Changing a nanobody's interface with a response regulator

The target is a two-component system response regulator: MFEKKPVVGCVKKTVLVVDDEPDILTTVSEILEMNDYIVFTARNGNECLEKLEDLTPDLILLDVMMPGITTKEILDEMDQDEKLEKTKVIFLTAVGLTEAEKEHLLARKHVVDFIQKPFDVDDLIKRIKSAVG

The starting binder is a nanobody: QVQLQESGGGLVQPGGSLRLSCAASGSISGFSKIGWYRQVPGKERELVATILVSGSTVFADSARGRFTISRGNAKNTVYLQMNNLKPEDTAVYYCWSGDLDDLGEETWGQGTQVTVSS

This is the structural model for those sequences.
Amino acid sequence: MFEKKPVVGCVKKTVLVVDDEPDILTTVSEILEMNDYIVFTARNGNECLEKLEDLTPDLILLDVMMPGITTKEILDEMDQDEKLEKTKVIFLTAVGLTEAEKEHLLARKHVVDFIQKPFDVDDLIKRIKSAVG
Amino acid sequence: QVQLQESGGGLVQPGGSLRLSCAASGSISGFSKIGWYRQVPGKERELVATILVSGSTVFADSARGRFTISRGNAKNTVYLQMNNLKPEDTAVYYCWSGDLDDLGEETWGQGTQVTVSS
């Protein structure tokens, strides 16, 4: 076969989608793949952390209201891991965040945006492109 | 090496208005967040308002309803419009940004004094 050269400036971005709702994982994955993103999924915080041991995504879409390991714990682990220093986080949540809650999360360097479910597909893609291209 | 320069601070009576400007040496489209913090002597800096990479805005409770934040036409300036100012708003106001490509990099302006006094 042949060895492909790396494509400068055209490398597909990798997105990890973390949500305990299977329909969200499936729908968001299909939308992102149609828009040329490489997609991985996790059903909870434990699975998210396990995948982050070997995966360095460009972006994590992170559900705020998951049972188990909290979003704070995930962000704390990311802060301690140098390979994840450029990984961005957008929160994807069914619950509207108050301005005070957004203020608290924005203090975390990885957090770049918030998206409330249900979402507009075009808005979702626009926000992801603003964060990672 | 992005630089931020604030202007527009000063002395104003209670109920008055001020407009702060923050000029970036480069395009603000490269920031993950850009906005304003303020600091009263002896206290930690606190968020006032910020614009996210998507254009969405976030305000602290103390600013909501009285302050607005916007981008300038040149895409390298951010404004904080402060209305109905109160003595409690007296502080040094700092423009602040996070780098979209290097999330650990923060840039702070030099600060501009706002004094609200009767």
């Amino acid at each position: 076969m042949f060895e492909k050269k790396p494509v400068v400036g055209c490398v597909k971005k990798t997105v990890l989608v973390v949500d305990d709702e299977p329909d969200i994982l499936t729908t968001v994955s299909e939308i992102l793949e149609m828009n040329d993103y490489i997609v991985f999924t996790a059903r909870n915080g434990n699975e998210c952390l396990e995948k982050l041991e070997d995966l360095t995504p460009d972006l994590i879409l992170l559900d705020v209201m998951m049972p188990g390991i909290t979003t704070k714990e995930i962000l704390d682990e990311m802060d301690q891991d140098e390979k994840l220093e450029k990984t961005k986080v957008i929160f994807l949540t069914a619950v509207g965040l108050t301005e005070a809650e957004k203020e608290h999360l924005l203090a975390r360097k990885h957090v770049v945006d918030f998206i409330q479910k249900p979402f507009d597909v075009d808005d979702l893609i626009k926000r992801i492109k603003s964060a990672v291209g | 090496q992005v630089q931020l320069q604030e202007s527009g601070g000063g002395l104003v009576q209670p109920g008055g208005s001020l407009r702060l400007s923050c000029a970036a040496s480069g395009s603000i489209s490269g920031f993950s967040k850009i906005g304003w913090y303020r600091q009263v002597p002896g206290k930690e800096r606190e968020l006032v308002a910020t614009i996210l990479v998507s254009g969405s805005t976030v305000f602290a409770d103390s600013a909501r309803g009285r302050f607005t934040i916007s981008r300038g036409n040149a895409k390298n300036t951010v404004y904080l419009q402060m209305n109905n100012l109160k003595p409690e708003d007296t502080a040094v106001y700092y423009c602040w940004s996070g780098d979209l490509d290097d999330l650990g990099e923060e840039t702070w302006g030099q600060g501009t004094q706002v004094t609200v006094s009767s």

Numbering runs sequentially along each chain, not by an antibody scheme. The site combines nonpolar target residues (Leu106, Val112, Phe114), exposed backbone and charged side chains such as Lys88, Asp113 and Arg127. All three CDR loops of the nanobody reach it. Structures and binding changes alike are computed, not measured. Each trial modifies the current lead, initially the starting design.

Trial 1 makes Ser56Asn in CDR2, where serine hydrogen-bonds to target Arg127. For predicted binding, the substitution is strongly detrimental. The variant has no reliable pose, so how the longer amide side chain sits is unknown.

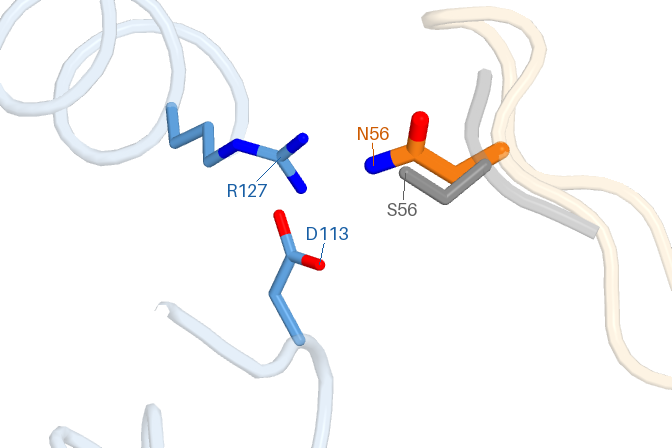
Ser56Asn overlaid on the earlier pose near target Asp113 and Arg127, with the old side chain gray, the new one orange and target residues blue. The close-ups each come from a single predicted structure, whose polar contacts are dashed; some don't hold up in repeat predictions, and the text doesn't count them.

Trial 2, Val58Asn, changes a CDR2 valine that rests against target Lys102 and Leu106. This variant is predicted to be a much weaker binder, and it cannot be placed with confidence. A polar amide probably suits that hydrocarbon contact poorly.

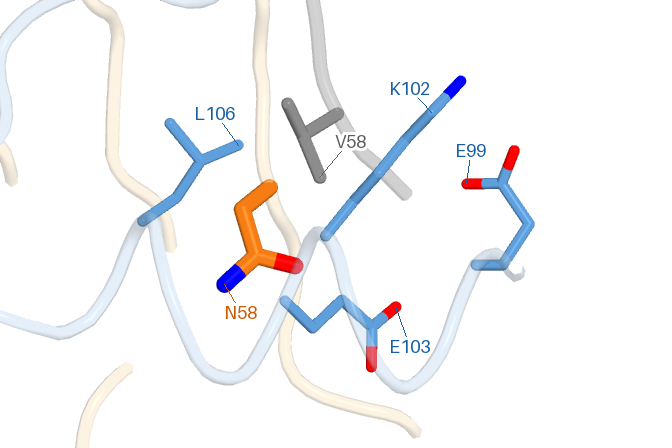
Val58Asn with target Lys102, Glu103 and Leu106.

Trial 3 is Ser54Tyr + Thr57Tyr in CDR2. Ser54 hydrogen-bonds to target Asp113 and Arg127, while Thr57 grazes target Glu99. Under this pair, modelled binding is far worse, with no dependable pose. The rings may crowd the interface, though neither can be blamed alone.

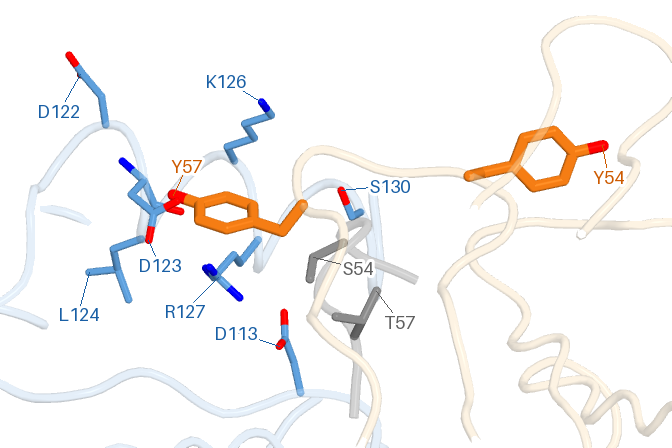
Ser54Tyr + Thr57Tyr overlaid on the earlier pose near target Asp113, Arg127 and Ser130.

Trial 4, Lys33Thr, replaces a CDR1 lysine that hydrogen-bonds to the target backbone at Leu106, Arg108 and Val111. The computed effect on binding is very harmful, and the pose is uncertain. Threonine is probably too short to reach the carbonyls that lysine's amine gathers.

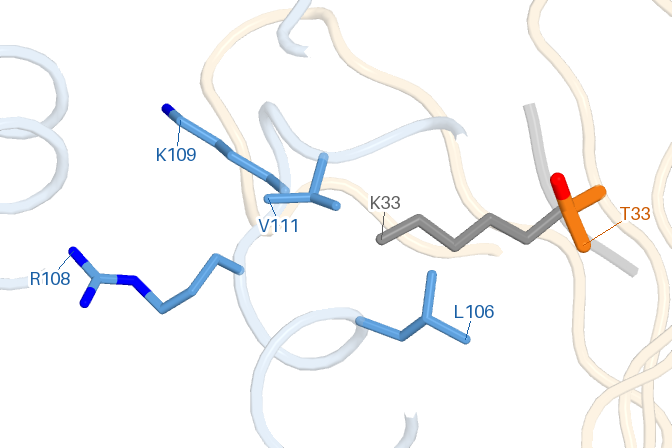
Lys33Thr overlaid on the earlier pose near target Leu106, Arg108 and Val111.

Trial 5 makes Leu100Lys in CDR3, where leucine lies against target Lys88 and hydrogen-bonds to it through its own backbone. The variant is expected to bind much more weakly. No convincing pose emerges, but a positive charge beside that lysine could be repelled.

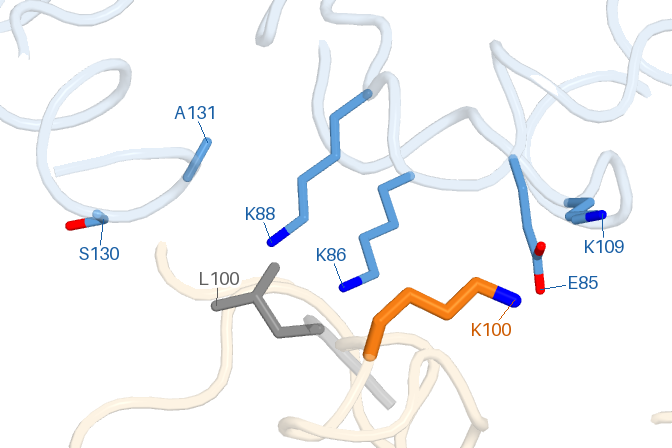
Leu100Lys with target Glu85, Lys86 and Lys88.

Trial 6, Val53Ile, adds one carbon to a CDR2 side chain touching target Ser130. With it, predicted binding is far worse and the placement unreliable. Space may be tight, although the contacts do not explain so large a loss.

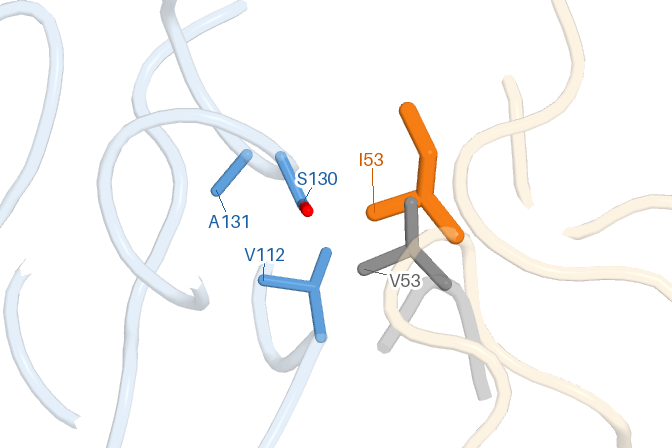
Val53Ile with target Val112, Ser130 and Ala131.

Trial 7, Gly98Arg, changes a CDR3 glycine that has no consistent target contact. For modelled binding, the substitution is beneficial. Arg98 lies against target Lys109. Both are positive, so the gain plausibly comes from contact along their long side chains rather than from their charges. This variant becomes the current lead.

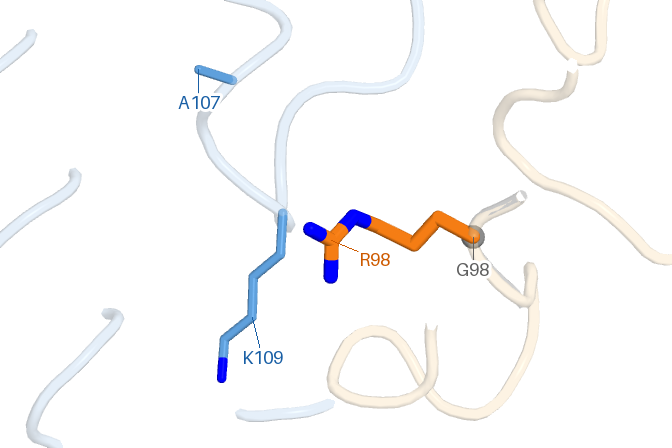
Gly98Arg with target Ala107 and Lys109.

Trial 8, Ser54Tyr + Arg98Lys, replaces the serine bonded to target Asp113 and Arg127 and the arginine touching target Lys109. The variant is a far weaker predicted binder than the current lead and lacks a trustworthy pose. Tyr54 has now appeared in two losing pairs, which suggests crowding without isolating it.

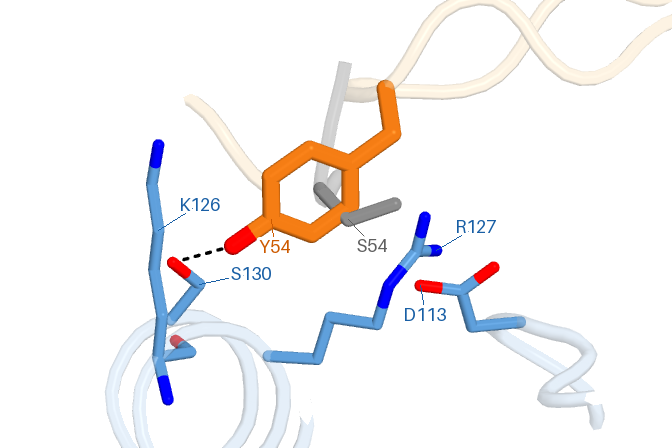
Ser54Tyr with target Asp113, Lys126, Arg127 and Ser130.

Trial 9 is Thr50His + Val58Ser in CDR2. Thr50 only brushes target Leu106, while Val58 contacts both that leucine and target Lys102. Under these substitutions, computed binding is much worse, with no clear placement. Lost nonpolar contact at position 58 would fit trial 2, but the bulkier histidine may also matter.

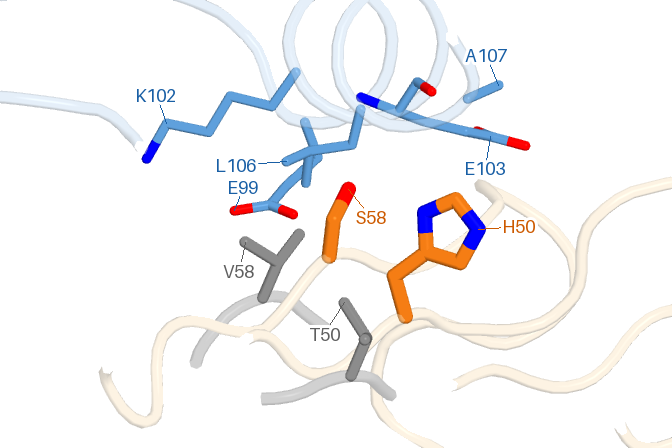
Thr50His + Val58Ser with target Lys102, Glu103 and Leu106.

Trial 10, Leu52Asn, alters a CDR2 leucine nestled against target Leu106 and Phe114. The substitution is predicted to be highly detrimental, and it leaves the pose unresolved. Asparagine is only a little smaller, so its polarity is the likelier problem on this greasy patch.

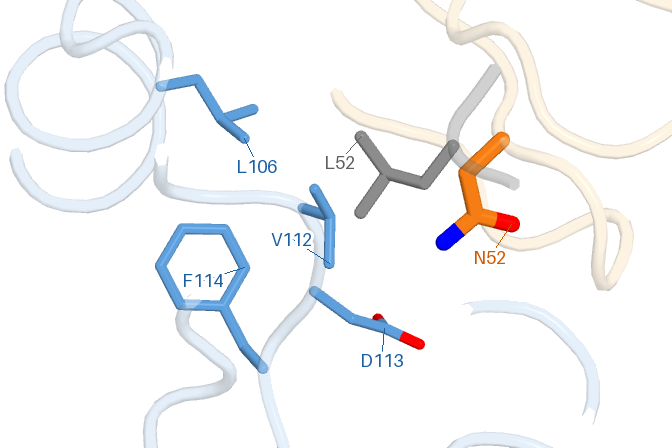
Leu52Asn overlaid on the earlier pose near target Leu106, Val112 and Phe114.

Trial 11, Lys33Tyr, returns to the lysine that bonds to the backbone of target Leu106, Arg108 and Val111. The variant is modelled as a much weaker binder, without a settled pose. Tyrosine, like threonine, lacks a charged amine on a flexible arm, which seems to be what this spot requires.

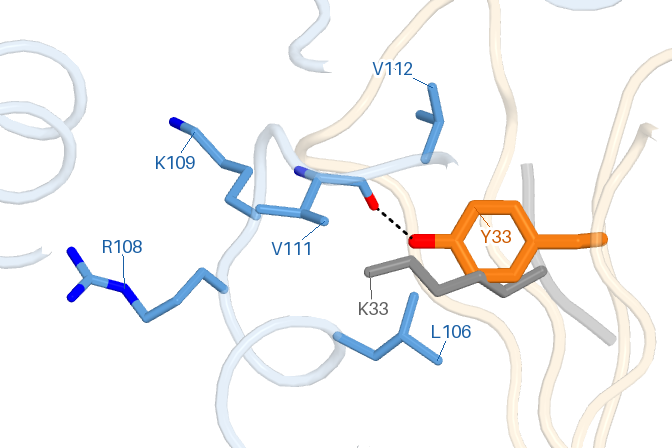
Lys33Tyr with target Leu106, Arg108 and Val111.

Trial 12, Leu100Tyr, puts a ring in place of the leucine against target Lys88. With this substitution, expected binding is far worse and the pose doubtful. Since charged lysine and uncharged tyrosine both fare badly, repulsion cannot be the whole story, and leucine's nonpolar shape probably counts.

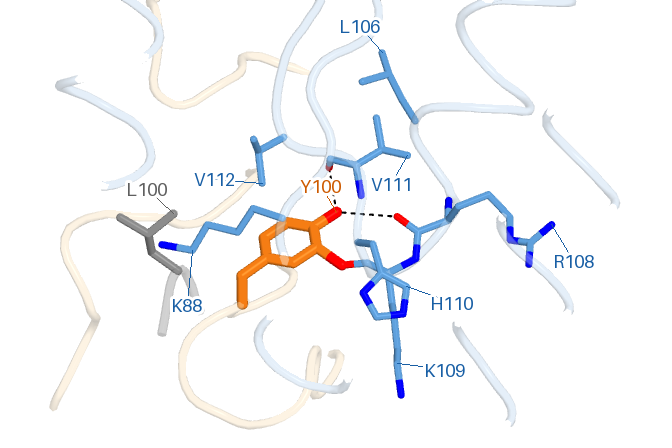
Leu100Tyr with target Lys88, Lys109 and His110.

Trial 13 makes Ser56Asn on the lead carrying Arg98, where Ser56 still hydrogen-bonds to target Arg127. For predicted binding, it is beneficial here. Asn56 settles against target Leu106, and both it and binder Ser54 go without a hydrogen bond to Arg127. Only Arg98 distinguishes this variant from that of trial 1, so it may support a shifted fit that accommodates asparagine. The current lead now carries both substitutions.

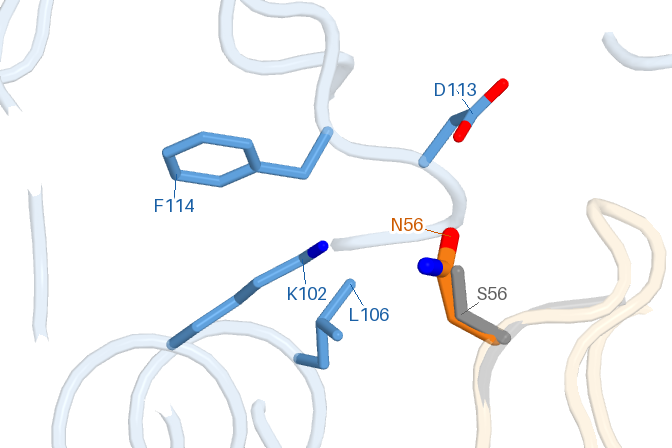
Ser56Asn with the earlier binder overlaid on the new pose, near target Leu106, Asp113 and Phe114.

Trial 14, Glu105Val, changes a CDR3 glutamate with no persistent target contact. The variant is computed to be a much weaker binder. Valine makes no regular contact either, so the contacts offer no explanation. An effect on loop shape or overall charge is possible.

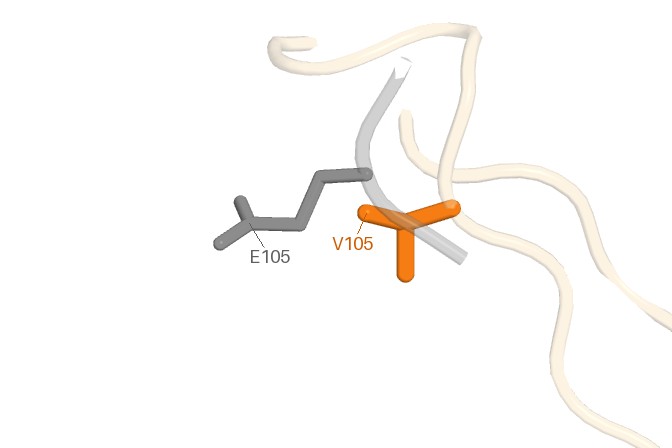
Glu105Val, with no target residue near enough to draw.

Trial 15 is Leu103Phe in CDR3. The leucine shares a backbone-to-backbone hydrogen bond with target Glu85 and fits against Glu85, Lys88, Lys109 and His110. Under this substitution, predicted binding is far worse, and no reliable pose is found. A rigid ring may not fit among so many neighbours.

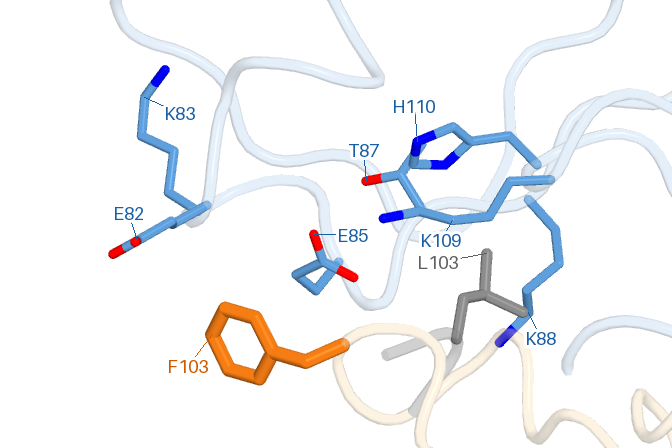
Leu103Phe overlaid on the earlier pose near target Glu85, Lys88, Lys109 and His110.

Trial 16 is Gly30Ser + Gly104Ser. Gly30 in CDR1 has no stable target contact, while the backbone of Gly104 in CDR3 hydrogen-bonds to target Glu85. For modelled binding, the pair is beneficial, and both are kept. Ser104 retains that bond and also leans on Glu85, whereas Ser30 gains no steady contact. The added contact or stiffer loops may help, but neither substitution is tested alone.

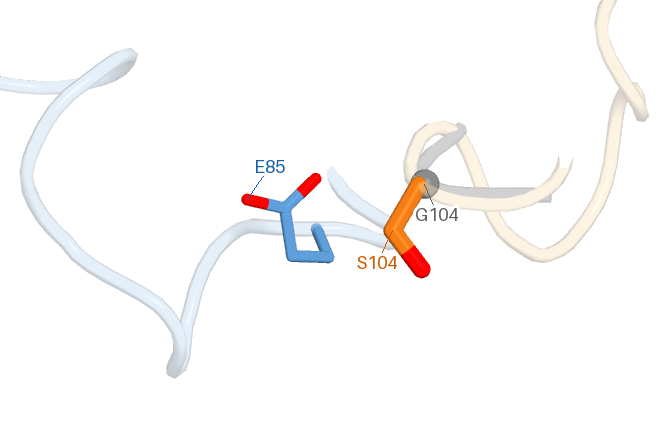
Gly104Ser with target Glu85.

The best design overall carries Gly30Ser + Ser56Asn + Gly98Arg + Gly104Ser: QVQLQESGGGLVQPGGSLRLSCAASGSISSFSKIGWYRQVPGKERELVATILVSGNTVFADSARGRFTISRGNAKNTVYLQMNNLKPEDTAVYYCWSRDLDDLSEETWGQGTQVTVSS

It is predicted to bind far better than the starting design, and its interface is modelled with moderate confidence.

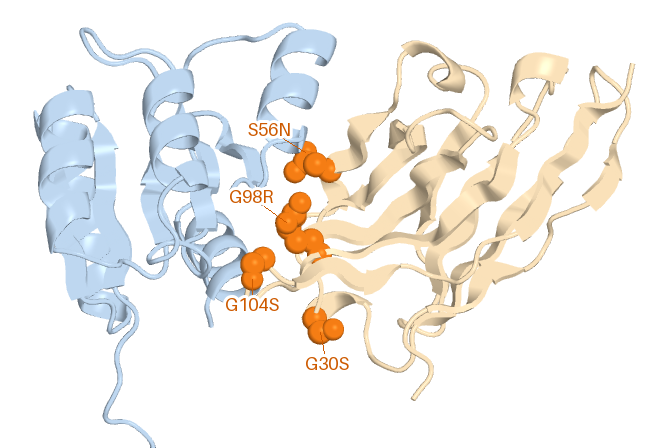
The whole final complex, with the target pale blue, the binder pale orange and the substituted side chains as orange spheres.

Against this target, the predictions favor a lysine at binder position 33, whose amine in the final model reaches the backbone of target Leu106, Ala107 and Arg108. They also favor aliphatic Leu52 and Val58 around target Leu106. Small polar residues suit the adjoining strand: binder Ser54 bonds to the backbone of target Val112, and Asn56 to target Asp113. That asparagine helps only in the design carrying Arg98, which lies along target Lys109.

In CDR3, the predictions favor leucines at 100 and 103 against target Lys88, with the backbone of 103 and 104 holding target Glu85. Serines at 30 and 104 are supported as a pair. Modelled salt bridges join binder Arg64 to target Glu103 and binder Asp101 to target Lys88, though no trial tests them. The predictions argue against replacing binder Lys33 or Leu100, making 52 or 58 polar, enlarging 53, 103 or possibly 54, and exchanging Glu105 for valine.